# A helical minibinder against a bacterial HEPN domain protein

The target, a bacterial HEPN domain-containing protein: MQAEMLELAKYRIGKAKECLADAIDAFEENRLSNSINRSYYAMFHATRALLAPESFDSKKHSSILGYFNQHYIASKKIDACYYQMIANAFRVRNKTDYDDFYIVSKAEAQQQLDNAQAFVGFIDDFIADMRYYK

The starting binder, 66 residues long: MKREFRRLLKIPKYRNLYYQLLGKAQKAIKAEGERRGEKITRRSILRFSRIAARYAQREVVRIAAA

Backbone model:
């Protein structure tokens, strides 16, 4: 049971790292909307990796973000800046999905990429420090 | 450096190593900033992460070349 949740967490953090590598490639190739999309999903999958031991999952992105906020941010286990990063990324990703004429600046894509790197690096270290994942 | 780093990130072993180094460096730099009395904000965390990322990138390339 715990071993299965650990494997799920490892799988999800692996997906987060793949998304982030893709975000870096897209950014360097000036495919800025793709880079923003991959930056968001890197943070999203890292969050889902964190939540695997809690047996919480949802198809709704807002539910994943809400659970992260309620159980890790409000409890002060994790600094609020990390919630701000993924929540902002979710809003920007929604703009790119629903506004066909939304124009992404290189500065904005760089900011999302920087946020995603900080976020995934933090979550990976946070999970590694938990008793269950050593 | 940039091209080689991107190549290494496609290899799971080095991708995992990079993020382990990044996370540890981010934590250490933040702790040093706190000891020096720096206010911990979103901007300072991102500055620490950029420093950590440069370090982790250099280290993973160095280790792969060894």
């Amino acid at each position: 049971m715990q071993a299965e949740m650990l494997e799920l967490a490892k799988y999800r953090i692996g997906k987060a790292k793949e998304c982030l590598a893709d975000a870096i490639d897209a950014f360097e190739e000036n495919r800025l909307s793709n880079s923003i999309n991959r930056s968001y999903y890197a943070m999203f999958h890292a969050t889902r990796a964190l939540l695997a031991p809690e047996s919480f999952d949802s198809k709704k992105h807002s539910s994943i973000l809400g659970y992260f906020n309620q159980h890790y941010i409000a409890s002060k286990k994790i600094d609020a800046c990390y919630y701000q990063m993924i929540a902002n990324a979710f809003r920007v990703r929604n703009k790119t999905d629903y506004d066909d004429f939304y124009i992404v600046s290189k500065a904005e894509a760089q900011q999302q990429l920087d946020n995603a790197q900080a976020f995934v690096g933090f979550i990976d270290d946070f999970i590694a420090d938990m008793r269950y994942y050593k | 450096m940039k091209r080689e780093f991107r190549r290494l990130l496609k290899i799971p072993k080095y991708r995992n190593l990079y993020y382990q180094l990044l996370g540890k460096a981010q934590k250490a730099i933040k702790a040093e900033g706190e000891r020096r009395g720096e206010k911990i904000t979103r901007r300072s965390i991102l500055r620490f992460s950029r420093i950590a990322a440069r370090y982790a990138q250099r280290e993973v390339v160095r280790i792969a070349a060894a």

The site was a helical surface with two acidic patches, one running from target Glu18 to Glu29 and another around target Asp125. Between them lay the target's nonpolar Leu20, Ala118, Val120 and Gly121, with its Cys81, Tyr82 and Met85 to one side. Three binder helices faced this surface.

All structures and binding effects here were predicted by computation, and none was measured. Each candidate was made from the running best, initially the starting binder.

## The centre of the site and its surroundings

Binder Gln26, on helix 2, hydrogen-bonded to the backbone of target Ala118. With the swap Gln26Ser, the modelled interaction got weaker. Serine only grazed target Asp125 and was probably too short to reach the backbone. Binder Arg50 gained a salt bridge to target Asp114, but other contacts were lost, including binder Leu22 against target Gly121.

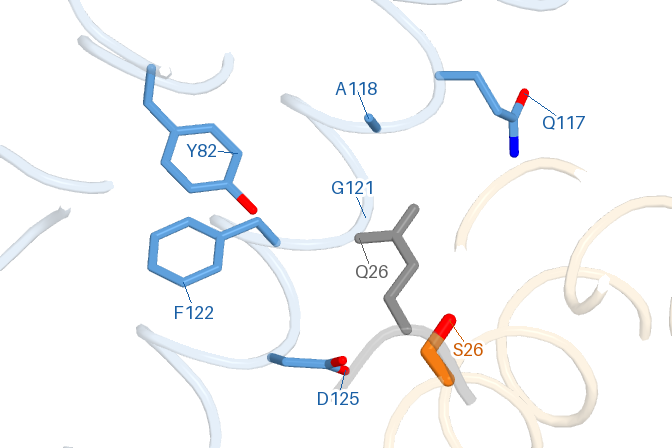
Gln26Ser, with the old side chain in gray, the new one in orange, and target residues including Ala118 and Asp125 in blue. The close-ups each come from a single predicted structure, whose polar contacts are dashed; some don't hold up in repeat predictions, and the text doesn't count them.

Ser49Met changed a helix 3 residue that also rested against target Ala118. Predicted affinity was far lower, and the binder had no reliable placement. Methionine may have been too long for a spot where the helices approached closely.

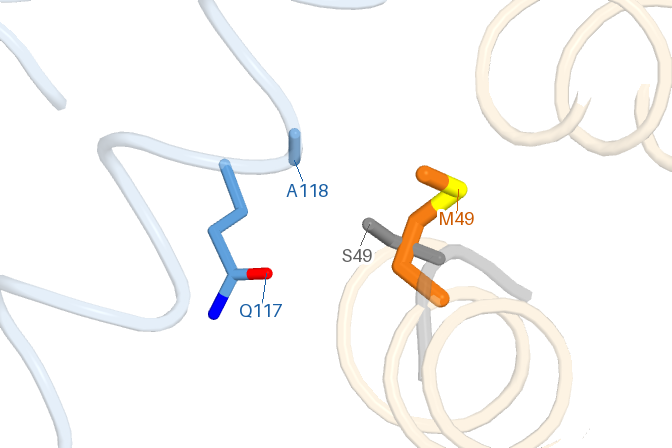
Ser49Met beside target Gln117 and Ala118.

The next candidate paired Gln26Glu, at the hydrogen bond to target Ala118, with Ile45Leu, where isoleucine lay against target Cys81 and Tyr82. It came out far behind in the prediction, with no dependable binding geometry. Glutamate cannot donate a hydrogen bond as glutamine does, and leucine branches differently from isoleucine, so either swap could have been responsible.

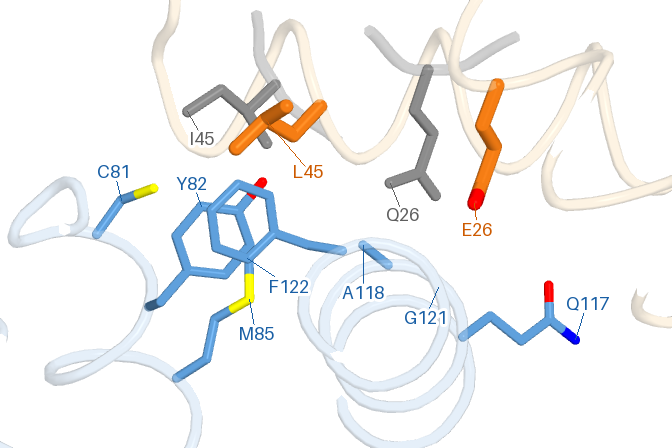
Gln26Glu and Ile45Leu near target Cys81, Tyr82 and Ala118.

Gln26Phe came with Lys27Ile, which replaced a lysine salt-bridged to target Asp125 and Asp129. The pair was predicted to impair binding severely, and the arrangement of the complex became uncertain. Two greasy side chains presumably could not stand in for the polar links.

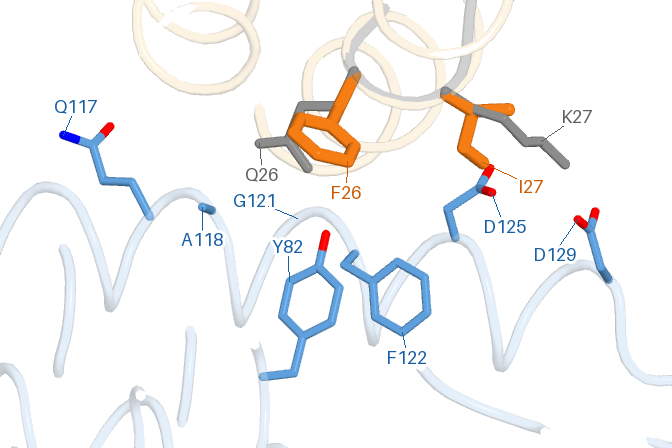
Gln26Phe and Lys27Ile, laid onto the earlier design's pose, near target Ala118, Asp125 and Asp129.

Asn16Ile and Leu22Val together altered an asparagine hydrogen-bonded to target Lys17 and a leucine covering target Gly121. Predicted affinity was lower, so the starting binder remained the running best. Neither new residue kept a consistent contact, although binder Lys10 gained a salt bridge to target Asp22. Isoleucine's lack of a polar group or valine's shorter reach could explain the loss.

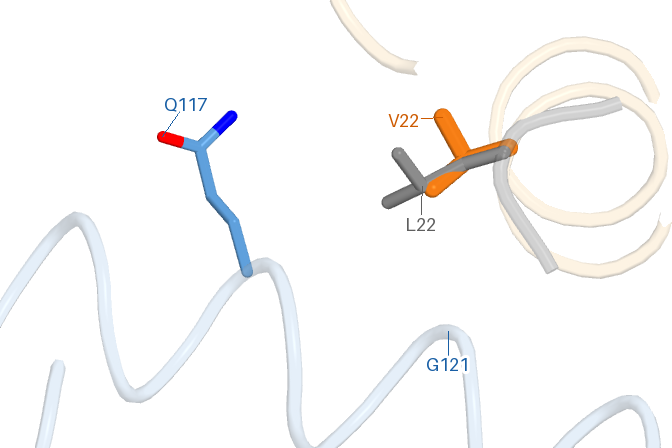
Leu22Val opposite target Gln117 and Gly121.

## Helix 1 and the acidic patch

Binder Lys10 formed a salt bridge with target Asp25. Lys10Arg was predicted to improve binding and became the running best. Arginine bridged both target Asp22 and Asp25, lay against Ala21 and Asp22, and hydrogen-bonded to the Ala21 backbone. Its broad guanidinium group probably served neighbouring carboxylates better than lysine's single amine. Binder Arg6 also reached target Ile24, while some helix 2 contacts slipped away.

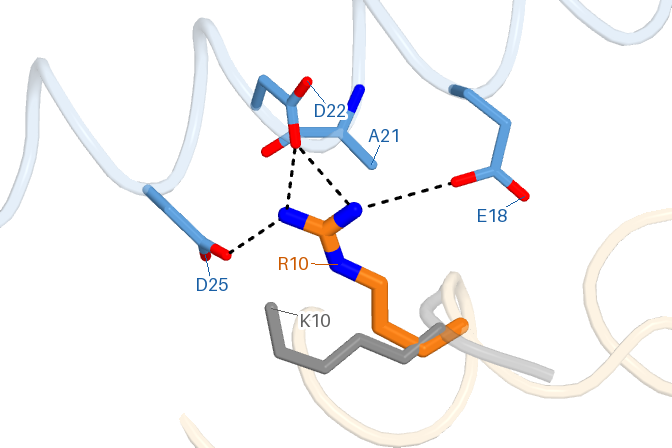
Lys10Arg among target Ala21, Asp22 and Asp25.

Arg6Phe replaced an arginine that lay along target Ile24, Asp25 and Glu28 and paired its charge with Asp25 and Glu29. The modelled interaction got much weaker, and no trustworthy placement emerged. A neutral ring was probably a poor partner for so many carboxylates.

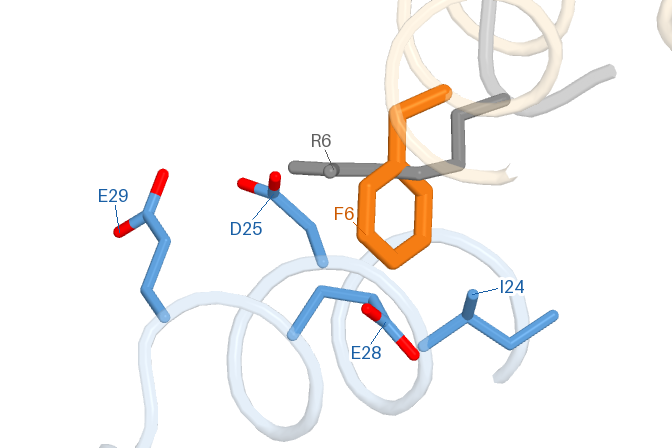
Arg6Phe facing target Ile24, Asp25, Glu28 and Glu29.

## The tyrosines of helix 2

The ring of binder Tyr19 sat against target Lys17 and Val120. Tyr19Arg was predicted to be very harmful, leaving the binder's position unresolved. The likely costs were lost aromatic packing and a positive charge brought close to the target's lysine.

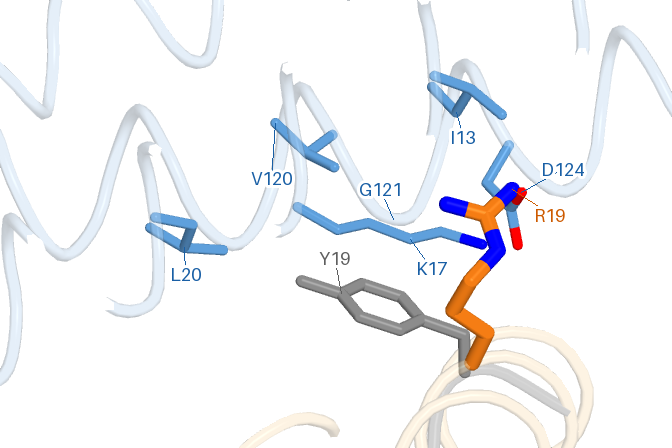
Tyr19Arg, laid onto the earlier design's pose, near target Lys17, Leu20 and Val120.

Next door, binder Tyr18 hydrogen-bonded to target Gln117. Tyr18Arg fell far behind in the prediction. With no reliable complex to inspect, the cause was unclear, though a flexible arginine may not have reproduced the hold of a hydroxyl on a rigid ring.

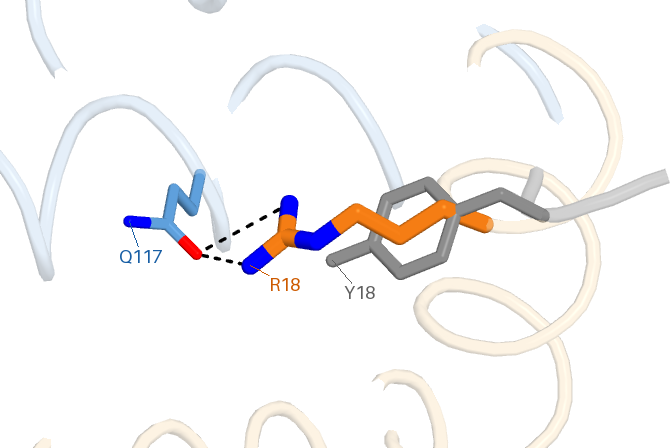
Tyr18Arg beside target Gln117.

## Arginines across the three helices

Arg42Ala shortened a helix 3 side chain that leaned on target Cys81. The swap was predicted to be harmless but offered no clear gain, and it was not kept. Alanine only brushed the cysteine, which suggested that this contact contributed little.

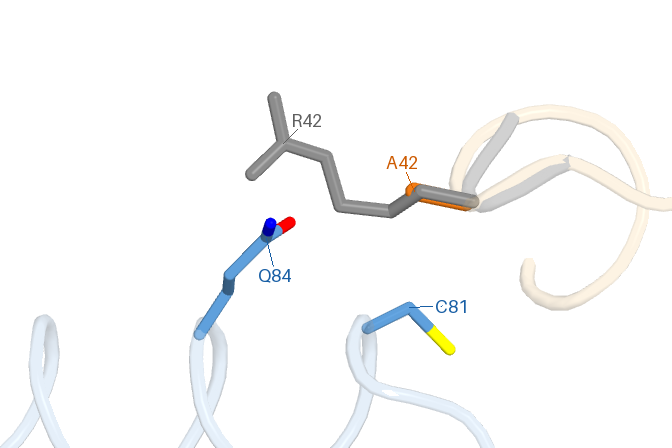
Arg42Ala near target Cys81 and Gln84.

Arg10Glu reversed the charge of the residue engaging target Ala21, Asp22 and Asp25. Predicted affinity was much lower, and the binder could not be placed with confidence. Repulsion from the two aspartates was the natural explanation.

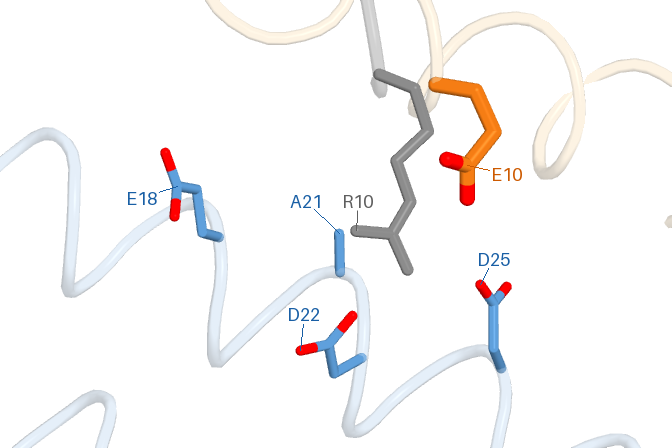
Arg10Glu opposite target Ala21, Asp22 and Asp25.

Binder Arg15, on helix 2, rested against target Lys17. With Arg15Tyr the modelled interaction weakened sharply and its geometry became doubtful. That contact alone did not explain so large an effect, but the arginine had paired with target Glu18 in the starting binder, so its charge may have mattered.

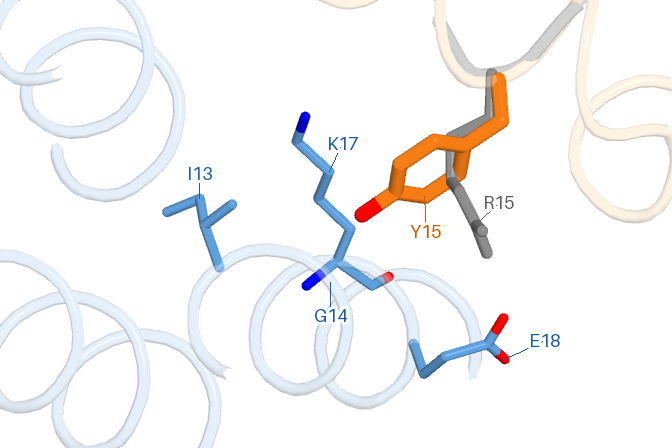
Arg15Tyr, laid onto the earlier design's pose, beside target Lys17 and Glu18.

## Helix 3 and the charged flanks

Leu46Phe enlarged a side chain nestled against target Met85 and Asn115. It was predicted to impair binding greatly. Phenylalanine touched the same residues, so the contacts did not explain the result; the rigid ring perhaps fitted less well.

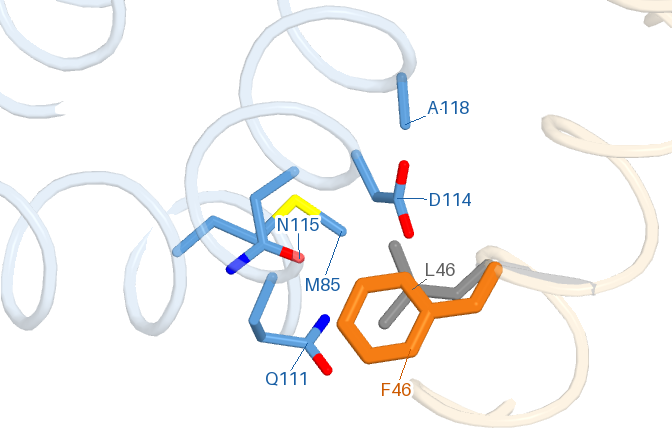
Leu46Phe beside target Met85 and Asn115.

Another candidate combined Arg10Lys, facing target Ala21, Asp22 and Asp25, with Arg42Gln, at target Cys81. It came out behind in the prediction. Glutamine still met the cysteine, whereas lysine kept only the Asp25 salt bridge, and contacts shifted elsewhere. Given the earlier single swaps at these positions, the return to lysine was the likelier cause.

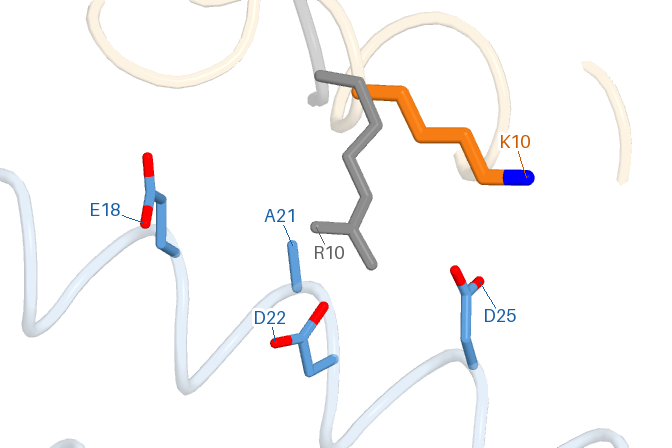
Arg10Lys near target Ala21, Asp22 and Asp25.

In the running best, binder Lys27 lay against target Asp125 in a salt bridge, and binder Ala53 touched target Gln117. Lys27Arg and Ala53Ser were together predicted to be helpful, and both joined Arg10 in the running best. Arginine kept the lysine's contacts, while serine had no stable partner. Binder Ile40 and Leu46 gained packing with target Asp79 and Asp114, respectively, and binder Arg42 left target Cys81. These changes did not clearly explain the gain, and neither swap could be credited alone.

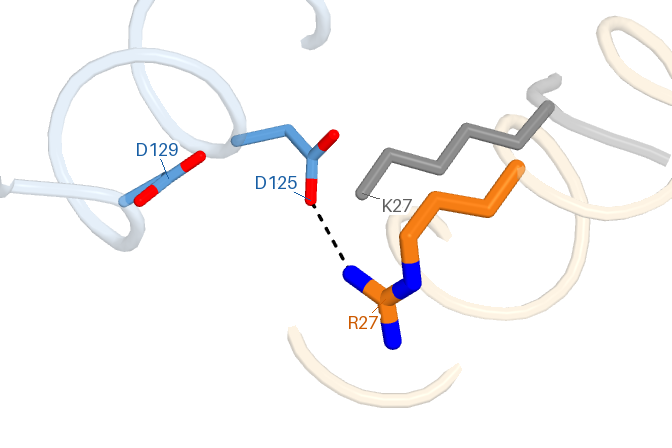
Lys27Arg beside target Asp125 and Asp129.

Arg6Asn and Arg50His replaced two arginines, the first salt-bridged to target Asp25 and Glu29 and the second to target Asp114. Predicted affinity dropped steeply, with no well-defined complex. Shorter, largely neutral side chains probably could not sustain those bridges, though the share of each swap was unknown.

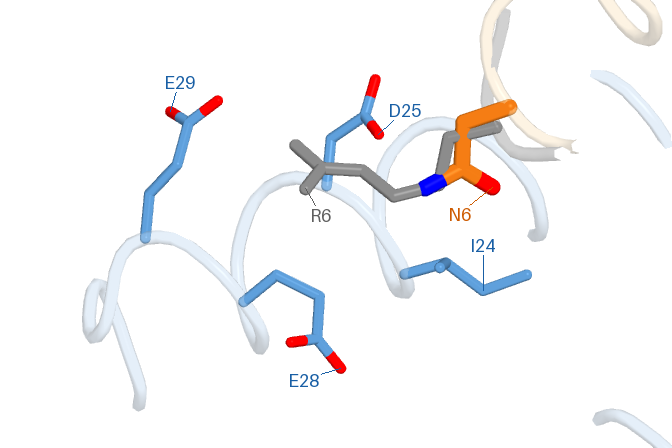
Arg6Asn, laid onto the earlier design's pose, facing target Asp25, Glu28 and Glu29.

## The contact face of helix 2

Tyr19Phe removed the hydroxyl from the ring lying against target Lys17 and Val120. The modelled interaction got stronger, and this candidate became the running best. Phenylalanine kept both contacts and added target Leu20. Binder Leu22 settled against target Gln117 and Gly121, and binder Asn16 regained its hydrogen bond to target Lys17, although binder Ile40 lost its contact. A wholly nonpolar ring probably seated better on this hydrophobic patch than tyrosine or arginine could.

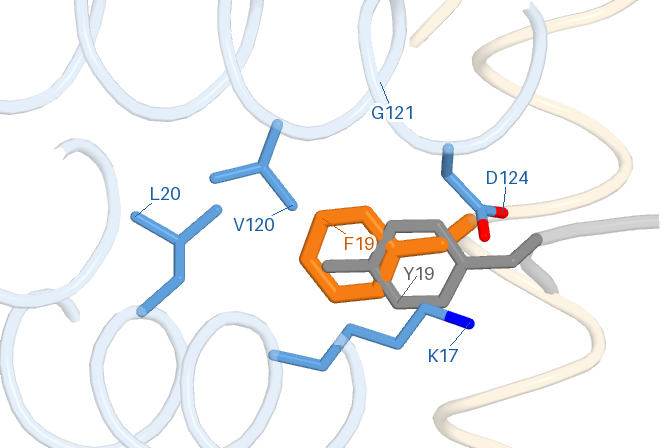
Tyr19Phe among target Lys17, Leu20 and Val120.

Gln26Phe, this time alone, replaced the glutamine bonded to the backbone of target Ala118. It was predicted to be very harmful and was not kept. The ring only skimmed target Tyr82, and binder Leu22 lost its packing, while binder Phe19 reached target Gly121. As with serine, losing the backbone hydrogen bond was a likely cause, and the added bulk may have displaced the helix.

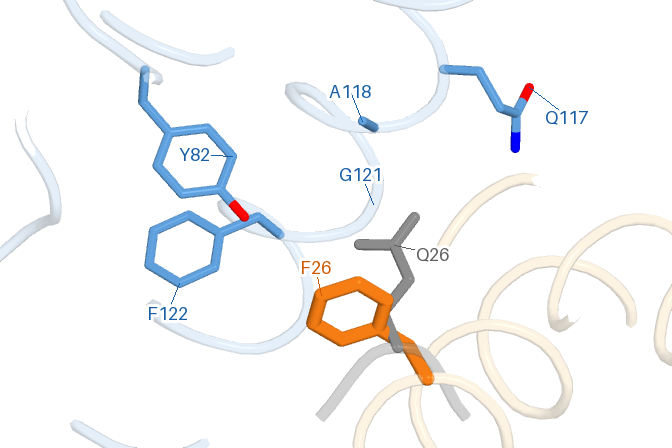
Gln26Phe near target Tyr82, Ala118 and Gly121.

## The interface as a whole

The best design overall carried Lys10Arg, Tyr19Phe, Lys27Arg and Ala53Ser. Its interface was modelled with confidence, and it came out far ahead of the starting binder in the prediction.

Its sequence: MKREFRRLLRIPKYRNLYFQLLGKAQRAIKAEGERRGEKITRRSILRFSRIASRYAQREVVRIAAA

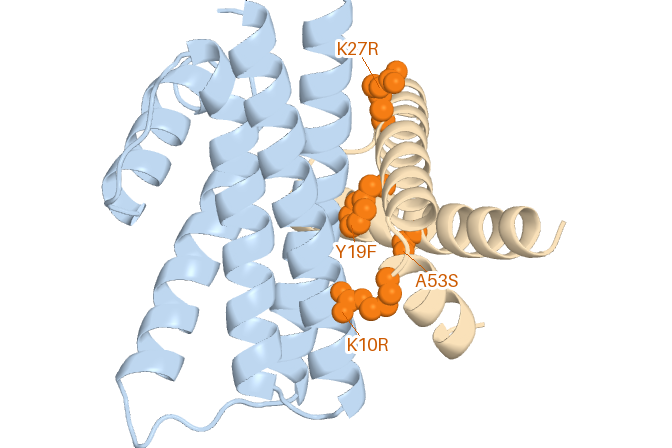
The final complex, with the target in pale blue, the binder in pale orange and the side chains that differ from the start as orange spheres.

The predictions favored positive side chains opposite the target's acids. Binder Arg6 and Arg10 covered target Asp22, Asp25 and Glu29, with arginine preferred over lysine at position 10. Binder Arg15 lay beside target Glu18, and binder Arg27 paired with target Asp125. Arg27 was favored only in company with binder Ser53, which hydrogen-bonded to target Gln117 in the final model.

Toward the centre, the predictions favored close fit and well-placed hydrogen bonds. On the binder, that meant a nonpolar ring at position 19 against target Leu20 and Val120, tyrosine at 18 for target Gln117, and glutamine at 26 for the backbone of target Ala118. Leucine suited position 46 and a small serine suited 49, while 42 tolerated trimming to alanine. Binder Asn16, Leu22, Ile45 and Arg50 were retained, though they were tested only in paired swaps.

What the predictions argued against was removing or reversing positive charge at binder positions 6, 10 and 15, putting arginine at 18 or 19, giving up Gln26, and adding bulk at 46 or 49.